Designing a minibinder for ribonuclease P protein subunit p14

Target, ribonuclease P protein subunit p14 from Boreoeutheria: MPTSAATYERIVYKNFSEYHYMKVCLEFQDHGVGLNVAQFKQLLVSALKDLFGEVGAALPVDVLTYEEKTSSAILRVCSSGMVRLWSSLTLLGSYKGKKCACRVIQVSPFLLALSGNSRELVLD

Starting binder: DSPGPSSEEERERELEEEYRELKEEFRELMEELDNEMGEEEAEVSARRFLELIARADKIQERILNQ

Backbone model:
């Protein structure tokens, strides 16, 4: 039988992650444009739909944090949807007729890895 | 939209076309990823994905620097 320490290591360190976390930053060409959290969520759905259609729009994405001042967010998505979300955000070139980019800054199966500079993260 | 006097309109059209081409390449790649594949094929697909992401990142920089 495996020891409890070995079992703990498999669960904690070798765990197949159910989720991936993404740190992203939204920027519009027109610096006066900003979105609230509801609009940002709509932008995410629009980006997924634009690339993958209604199947993409059905991908659940959790917005764990959104900072309006910086247009920065921490997103959570099932691990099988990580490639689709990453692709859709990176290929986003405009929203409602305004040129923009959603930059994927970091992707990790561990939320704390995104806080490698924890003083900069603001979590709900 | 005529290829007339506005270079910004032409630049915008070029960006849209590059995005369209990249979107098609991403969709083709995702169809491959939906199929069962071996370890070597998965590695090739992952490398291709990162290459496409790098191309898209450069377009994002162009959008932000206009």
């Amino acid at each position: 039988m495996p020891t409890s320490a070995a079992t703990y290591e498999r669960i904690v360190y070798k765990n197949f992650s159910e989720y991936h976390y993404m740190k992203v930053c939204l920027e519009f060409q027109d610096h006066g444009v900003g979105l609230n959290v509801a609009q940002f969520k709509q932008l995410l759905v629009s980006a997924l739909k634009d690339l993958f259609g209604e199947v993409g729009a059905a991908l659940p994405v959790d917005v764990l944090t959104y900072e309006e001042k910086t247009s920065s967010a921490i997103l959570r998505v099932c691990s099988s949807g990580m490639v689709r979300l990453w692709s859709s955000l990176t290929l986003l070139g405009s929203y409602k007729g305004k040129k923009c980019a959603c930059r994927v800054i970091q992707v990790s199966p561990f939320l704390l890895a995104l806080s490698g500079n924890s003083r900069e993260l603001v979590l709900d | 939209d005529s290829p007339g006097p506005s270079s910004e309109e032409e630049r915008e059209r070029e960006l849209e076309e590059e995005y369209r081409e990249l979107k098609e390449e991403f969709r083709e790649l995702m169809e491959e990823l939906d199929n069962e594949m071996g370890e070597e094929e998965a590695e090739v697909s992952a490398r291709r994905f990162l290459e496409l992401i790098a191309r898209a990142d450069k377009i994002q920089e162009r959008i932000l620097n206009q």

All structures here are computer models, and every effect on binding is predicted from them rather than measured.

Q: Binder Glu16, in the first helix, has no stable contact with the target. Is the E16Q variant a weaker or stronger partner than the reference, meaning the best design so far, here the starting binder?

A: Neither, by prediction. Gln16 also makes no lasting contact, so removing the charge probably matters little, although binder Tyr19 gains a hydrogen bond to the backbone of target Gly93. The reference is unchanged.

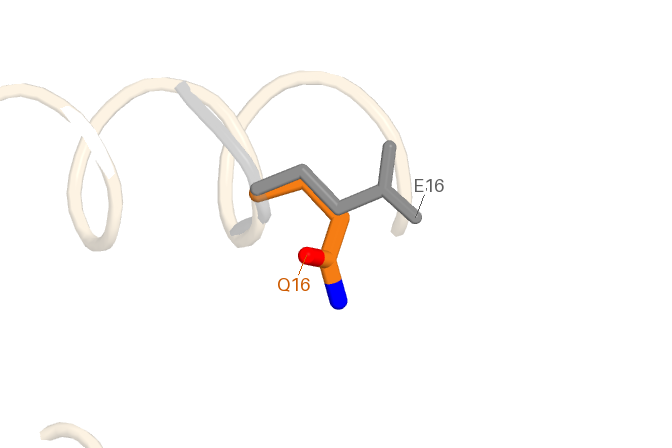
E16Q, with the old side chain in gray and the new in orange; target residues, blue in close-ups, are too distant to appear here. Each close-up shows one of several predicted models, with close polar atoms joined by dashes; some don't hold up in repeat predictions, and the text doesn't count them.

Q: Binder Asp57, in the second helix, only grazes target Thr90. Would the D57A variant bind less well than the reference?

A: No, it is predicted to bind better. Ala57 rests against target Met1. Alanine suits a helix, and the edit may also spare the cost of stripping water from a charge that has no partner. D57A joins the reference.

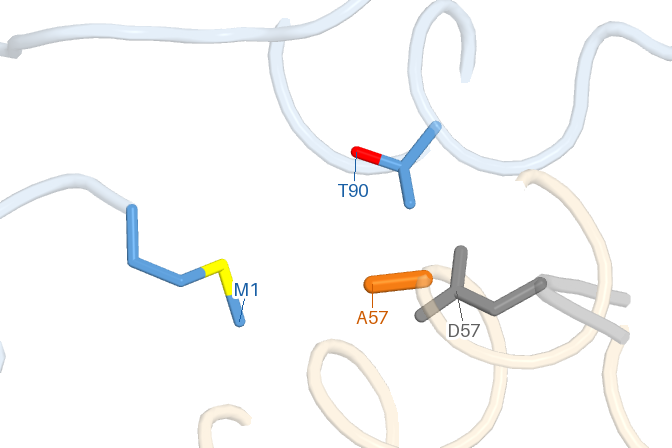
D57A, with target Met1 and Thr90.

Q: Binder Met37 lies in the loop between the helices and has no consistent target contact. True or false: with M37Q, the binder no longer binds as well as the reference.

A: False; predicted binding is about the same. Gln37 stays clear of the target too, which likely explains why a more polar side chain is tolerated. The edit is not kept.

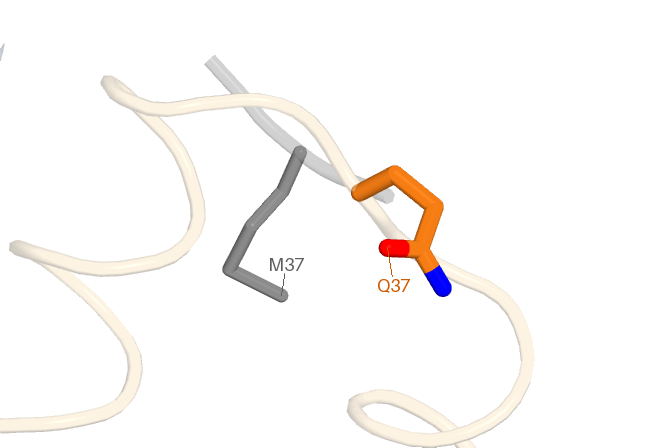
M37Q, with no target residue near enough to show.

Q: Binder Gln60, in the second helix, hydrogen-bonds to the backbone of target Thr90 and Cys102 and lies against Thr90 and Ala101. Does Q60S improve recognition of the target?

A: No, modelled recognition is essentially unaffected. The shorter Ser60 keeps only the bond to Thr90. Binder Ala56 and Ile63 lose contact with target Thr90 and Gly93, respectively, while binder Glu61 gains a salt bridge to target Arg103, which may compensate. The reference retains Gln60.

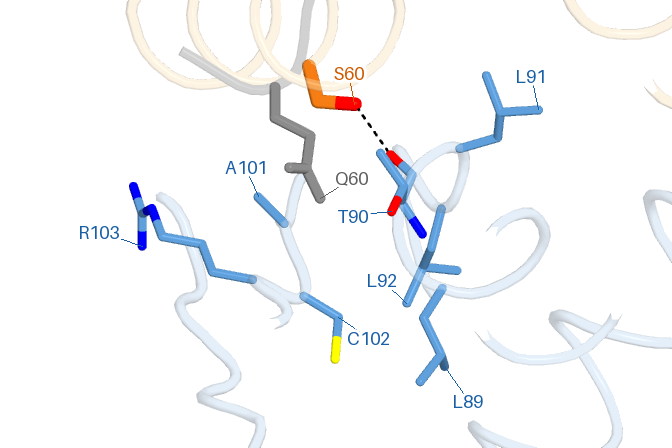
Q60S, with target residues including Thr90, Ala101, Cys102 and Arg103.

Q: Binder Leu22, in the first helix, packs against target Leu91. Does the L22V variant outperform the reference at binding?

A: No, it is predicted to underperform. Val22 still touches Leu91, and binder Lys23 now does too, but Lys23 loses its salt bridge to target Asp50. Binder Ile53 and Ile63 also lose contacts with target Thr90 and Gln29, respectively. Valine is shorter and less suited to a helix, so it may seat the binder less well. Leu22 stays.

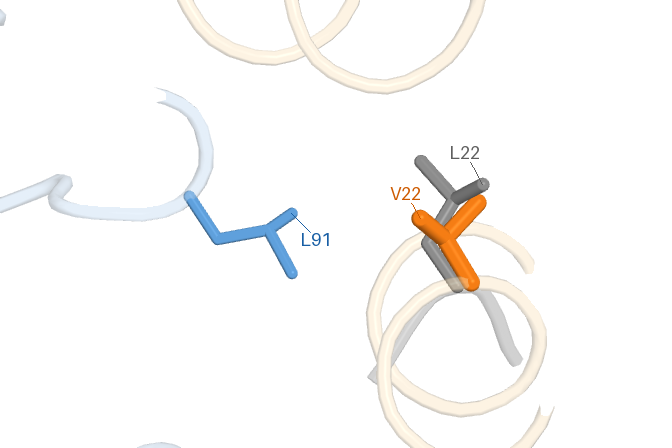
L22V, with target Leu91.

Q: L22V+Q60L replaces both binder Leu22, which meets target Leu91, and binder Gln60, which bonds to the backbone of target Thr90 and Cys102. Claim: this variant is a better binder than the reference. Agree or disagree?

A: Disagree; predicted binding is far worse, and no reliable bound arrangement emerges. L22V alone costs less, so Q60L probably adds to the harm. Unlike glutamine or serine, leucine has no side-chain group to hydrogen-bond with the target backbone. Neither edit is kept.

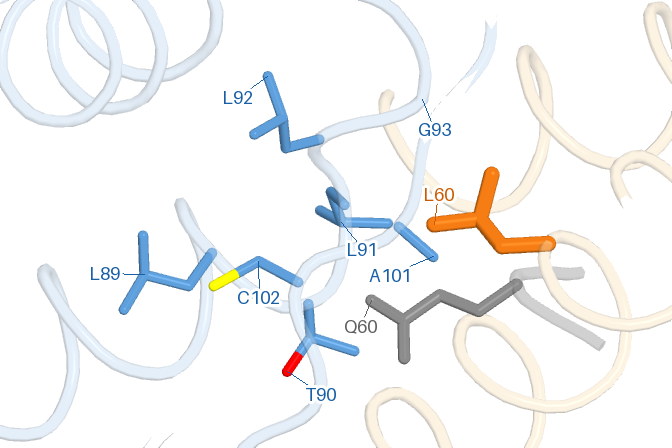
Q60L, with target residues including Thr90, Ala101 and Cys102.

Q: Binder Ala42, in the second helix, contacts target Val12, and binder Gln66, at the chain's end, brushes target Gln29. Is the A42G+Q66M variant a weaker or stronger partner than the reference?

A: Weaker, the prediction suggests. Gly42 has no stable contact, while Met66 forms a backbone hydrogen bond with Gln29. Losing alanine's methyl group could cost both packing and helix stability, but the two effects cannot be separated. Both edits are dropped.

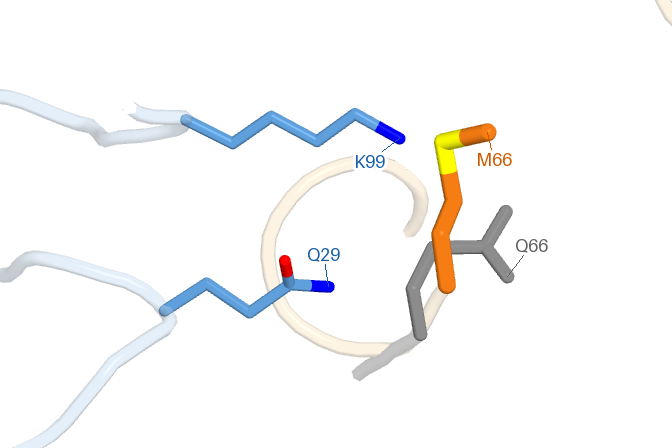
Q66M, with target Gln29 and Lys99.

Q: Binder Lys23, in the first helix, forms a salt bridge with target Asp50 and lies against target Leu51, while binder Glu36, in the loop, has no steady partner. Would the K23R+E36Y variant bind less well than the reference?

A: Yes, it is expected to bind less well. Arg23 touches Asp50, Leu51 and Leu91 of the target and hydrogen-bonds to the backbone of Asp50 and Leu91, but the salt bridge is gone. Tyr36 finds no partner, and binder Leu64 loses contact with target Cys100. The new bonds may not repay these losses, though either edit could be responsible. The reference stands.

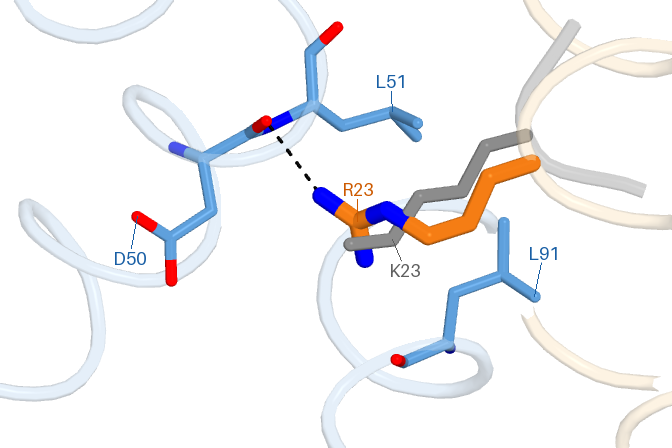
K23R, with target Asp50, Leu51 and Leu91.

Q: Binder Ile53, in the second helix, sits against Trp86 and Thr90 on a target helix. True or false: with I53V, the binder no longer binds as well as the reference.

A: True; predicted binding is much weaker. Val53 reaches Trp86 but not Thr90. Binder Asp34 also loses its salt bridge to target Arg84, and binder Ala56 its contact with target Leu91. Removing just one carbon seems to loosen a close fit. Ile53 stays.

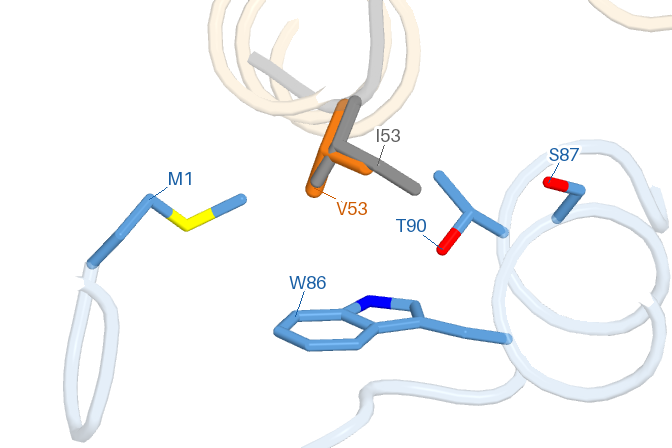
I53V, with target Met1, Trp86, Ser87 and Thr90.

Q: Does I53Y, at the same binder isoleucine facing target Trp86 and Thr90, improve recognition?

A: No, modelled recognition worsens sharply. Tyr53 touches both residues, so the contacts alone do not explain the drop. With smaller and larger side chains both faring badly, the site probably needs isoleucine's particular size and shape. The reference is unchanged.

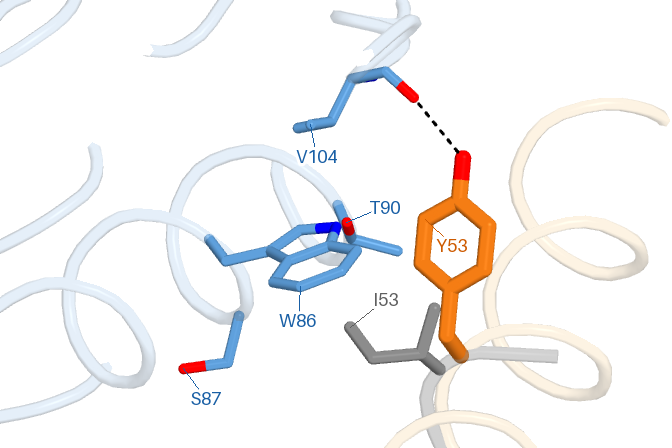
I53Y, with target Trp86, Ser87, Thr90 and Val104.

Q: Binder Asp34, late in the first helix, forms a salt bridge with target Arg84. Does the D34Y variant outperform the reference?

A: No, it is predicted to fall far short, and the binder cannot be placed on the target with confidence. Tyrosine removes the negative charge and adds bulk, which plausibly breaks an anchor at this end of the interface. Asp34 stays.

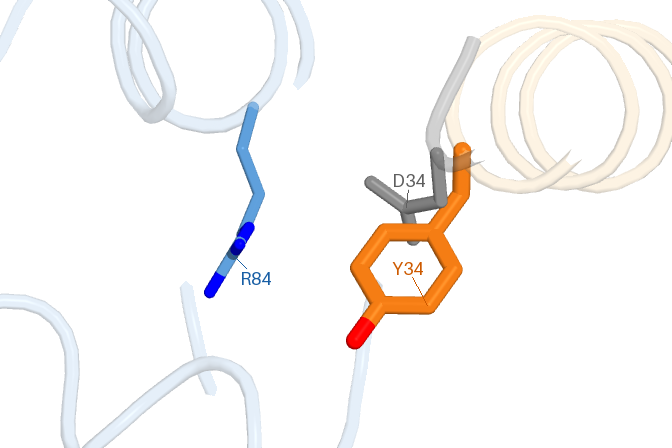
D34Y, with target Arg84.

Q: Binder Ala56, in the second helix, contacts target Thr90 and Leu91. Claim: the A56G variant is a better binder than the reference. Agree or disagree?

A: Agree, it is predicted to bind better. Gly56 itself only skims Thr90, but the binder's first helix gains contacts: Glu12 forms a salt bridge with target Lys99, Tyr19 bonds to the backbone of target Leu92, and Lys23 meets target Leu91. Glycine usually destabilizes a helix, yet here the extra room may let the binder settle more favorably. A56G joins D57A in the reference.

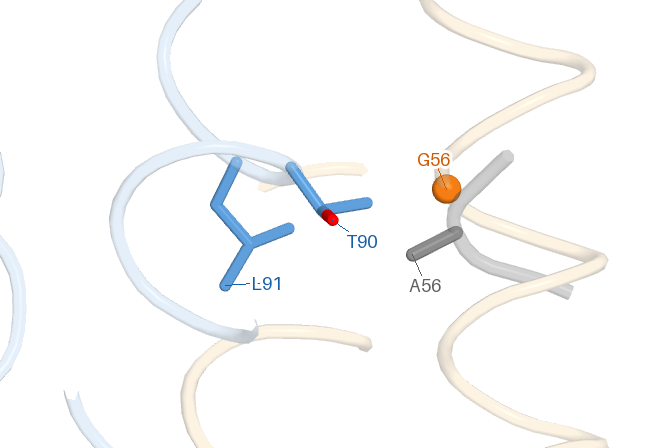
A56G, with target Thr90 and Leu91.

Q: Binder Tyr19, in the first helix, touches target Leu91 and Gly93 and bonds to the backbone of Leu92. Binder Ile63, late in the second, touches target Lys99 and Cys100 and makes a backbone hydrogen bond with Gln29. Is the Y19R+I63R variant a weaker or stronger partner than the reference?

A: Stronger, by prediction. Arg19 bonds to the backbone of target Leu91, and Arg63 lies against target Gly93. Binder Lys23 takes up a bond to the backbone of target Asp50 as binder Arg27 loses one, and binder Leu64 reaches target Gln29. Long hydrogen-bond donors may suit the backbone oxygens around this target loop, but neither edit can be credited alone. Both join the reference.

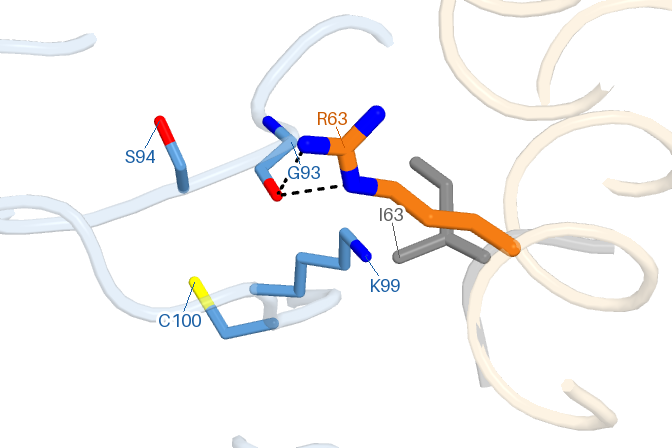
I63R, with target Gly93, Ser94, Lys99 and Cys100.

Q: Binder Lys23 now has a salt bridge and a hydrogen bond to target Asp50 and touches Leu51 and Leu91. Binder Phe49, in the second helix, rests on target Val83 and Trp86. Would the K23R+F49I variant bind less well than the reference?

A: Yes, far less well by prediction, with no dependable model of the complex. Isoleucine may fail to cover the nonpolar patch that phenylalanine's ring fills. However, K23R also appears in an earlier weaker variant, so the cause is unresolved. Neither edit is kept.

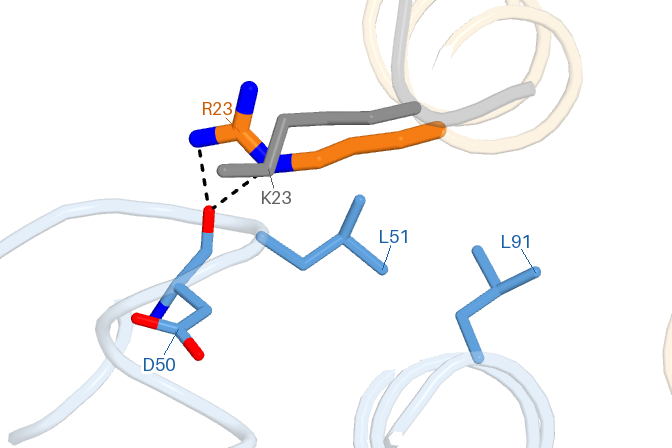
K23R, with target Asp50, Leu51 and Leu91.

Q: Binder Gly56 makes only glancing contact with target Thr90. True or false: with G56P, the binder no longer binds as well as the reference.

A: True; predicted binding drops steeply, and no convincing bound structure is found. Proline lacks the backbone hydrogen a helix needs, and its ring probably crowds a spot where even alanine fares worse than glycine. Gly56 stays.

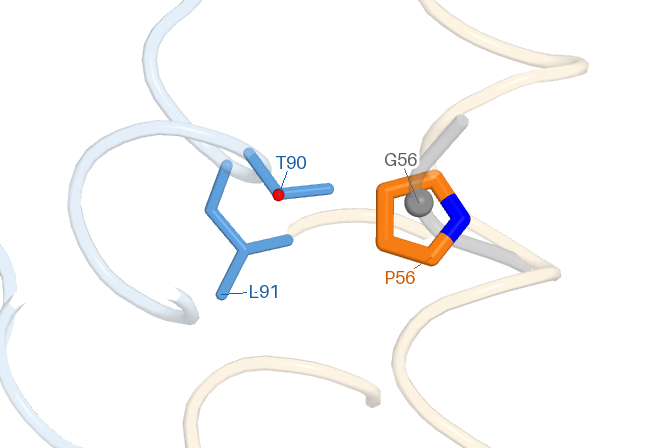
G56P, with target Thr90 and Leu91.

Q: Binder Lys23 bonds to target Asp50 and touches Leu51 and Leu91, while binder Met30, further along the first helix, contacts target Phe52, Val83 and Arg84. Does K23M+M30A improve recognition over the reference?

A: Yes, modelled recognition improves. Met23 gives up the polar bonds but still lies against Asp50, Leu51 and Leu91, and Ala30 keeps Phe52 and Arg84. The binder shifts: its Gln60 gains a bond to the backbone of target Leu91, losing those to Leu89 and Cys102 and its packing against Thr90. Methionine may suit the target's leucines and alanine may allow the shift, though their contributions are not separated. Both edits are kept.

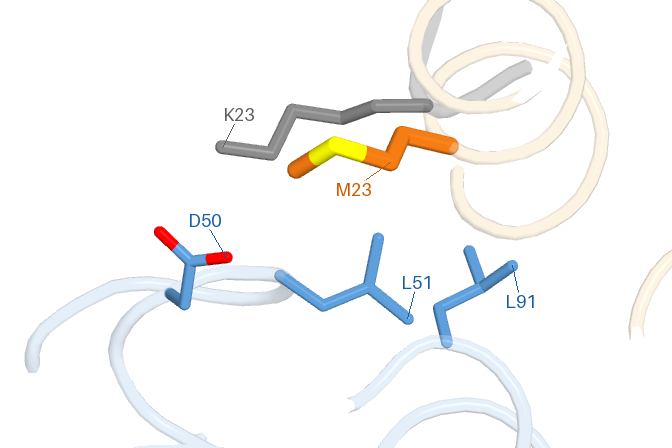
K23M, with target Asp50, Leu51 and Leu91.

The best design carries Y19R+K23M+M30A+A56G+D57A+I63R. It is predicted to bind far better than the starting binder, with a confidently modelled interface.

Final binder: DSPGPSSEEERERELEEERRELMEEFRELAEELDNEMGEEEAEVSARRFLELIARGAKIQERRLNQ

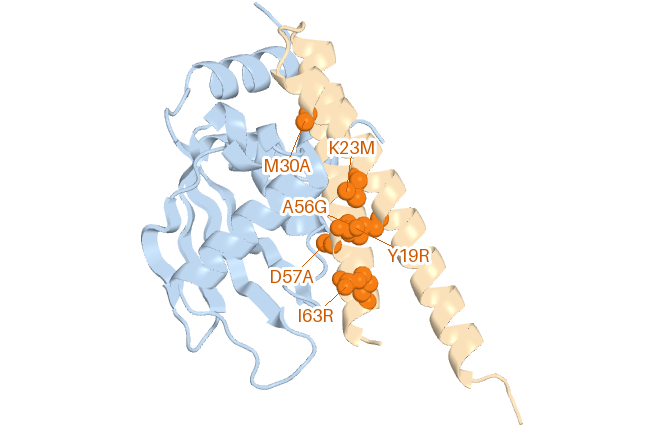
The final complex, with the target in pale blue, the binder in pale orange and side chains that differ from the start as orange spheres.

For this target, the predictions favor a closely fitted nonpolar core. Binder Leu22, Met23 and Phe26 gather around target Leu91, while binder Phe49, Leu50 and Ile53 cover target Trp86, with Ile53 also reaching Thr90. Small residues are favored at binder positions 56 and 57, and alanine works at position 30 alongside Met23.

Around the core, they favor matched charges and hydrogen-bond donors. Binder Asp34 pairs with target Arg84, binder Glu12 with target Lys99, and binder Arg19 with target Asp50. Binder Arg19, Arg27, Gln60 and Arg63 bond to the target backbone, and serine is tolerated at position 60. Binder positions 16 and 37, which make no stable contact, accept glutamine without benefit.

The predictions disfavor valine at binder position 22, valine or tyrosine at 53, tyrosine at 34 and proline at 56. Arg23, Gly42, Ile49 and Leu60 are also suspect in the binder, with less certainty because each appears only alongside another edit.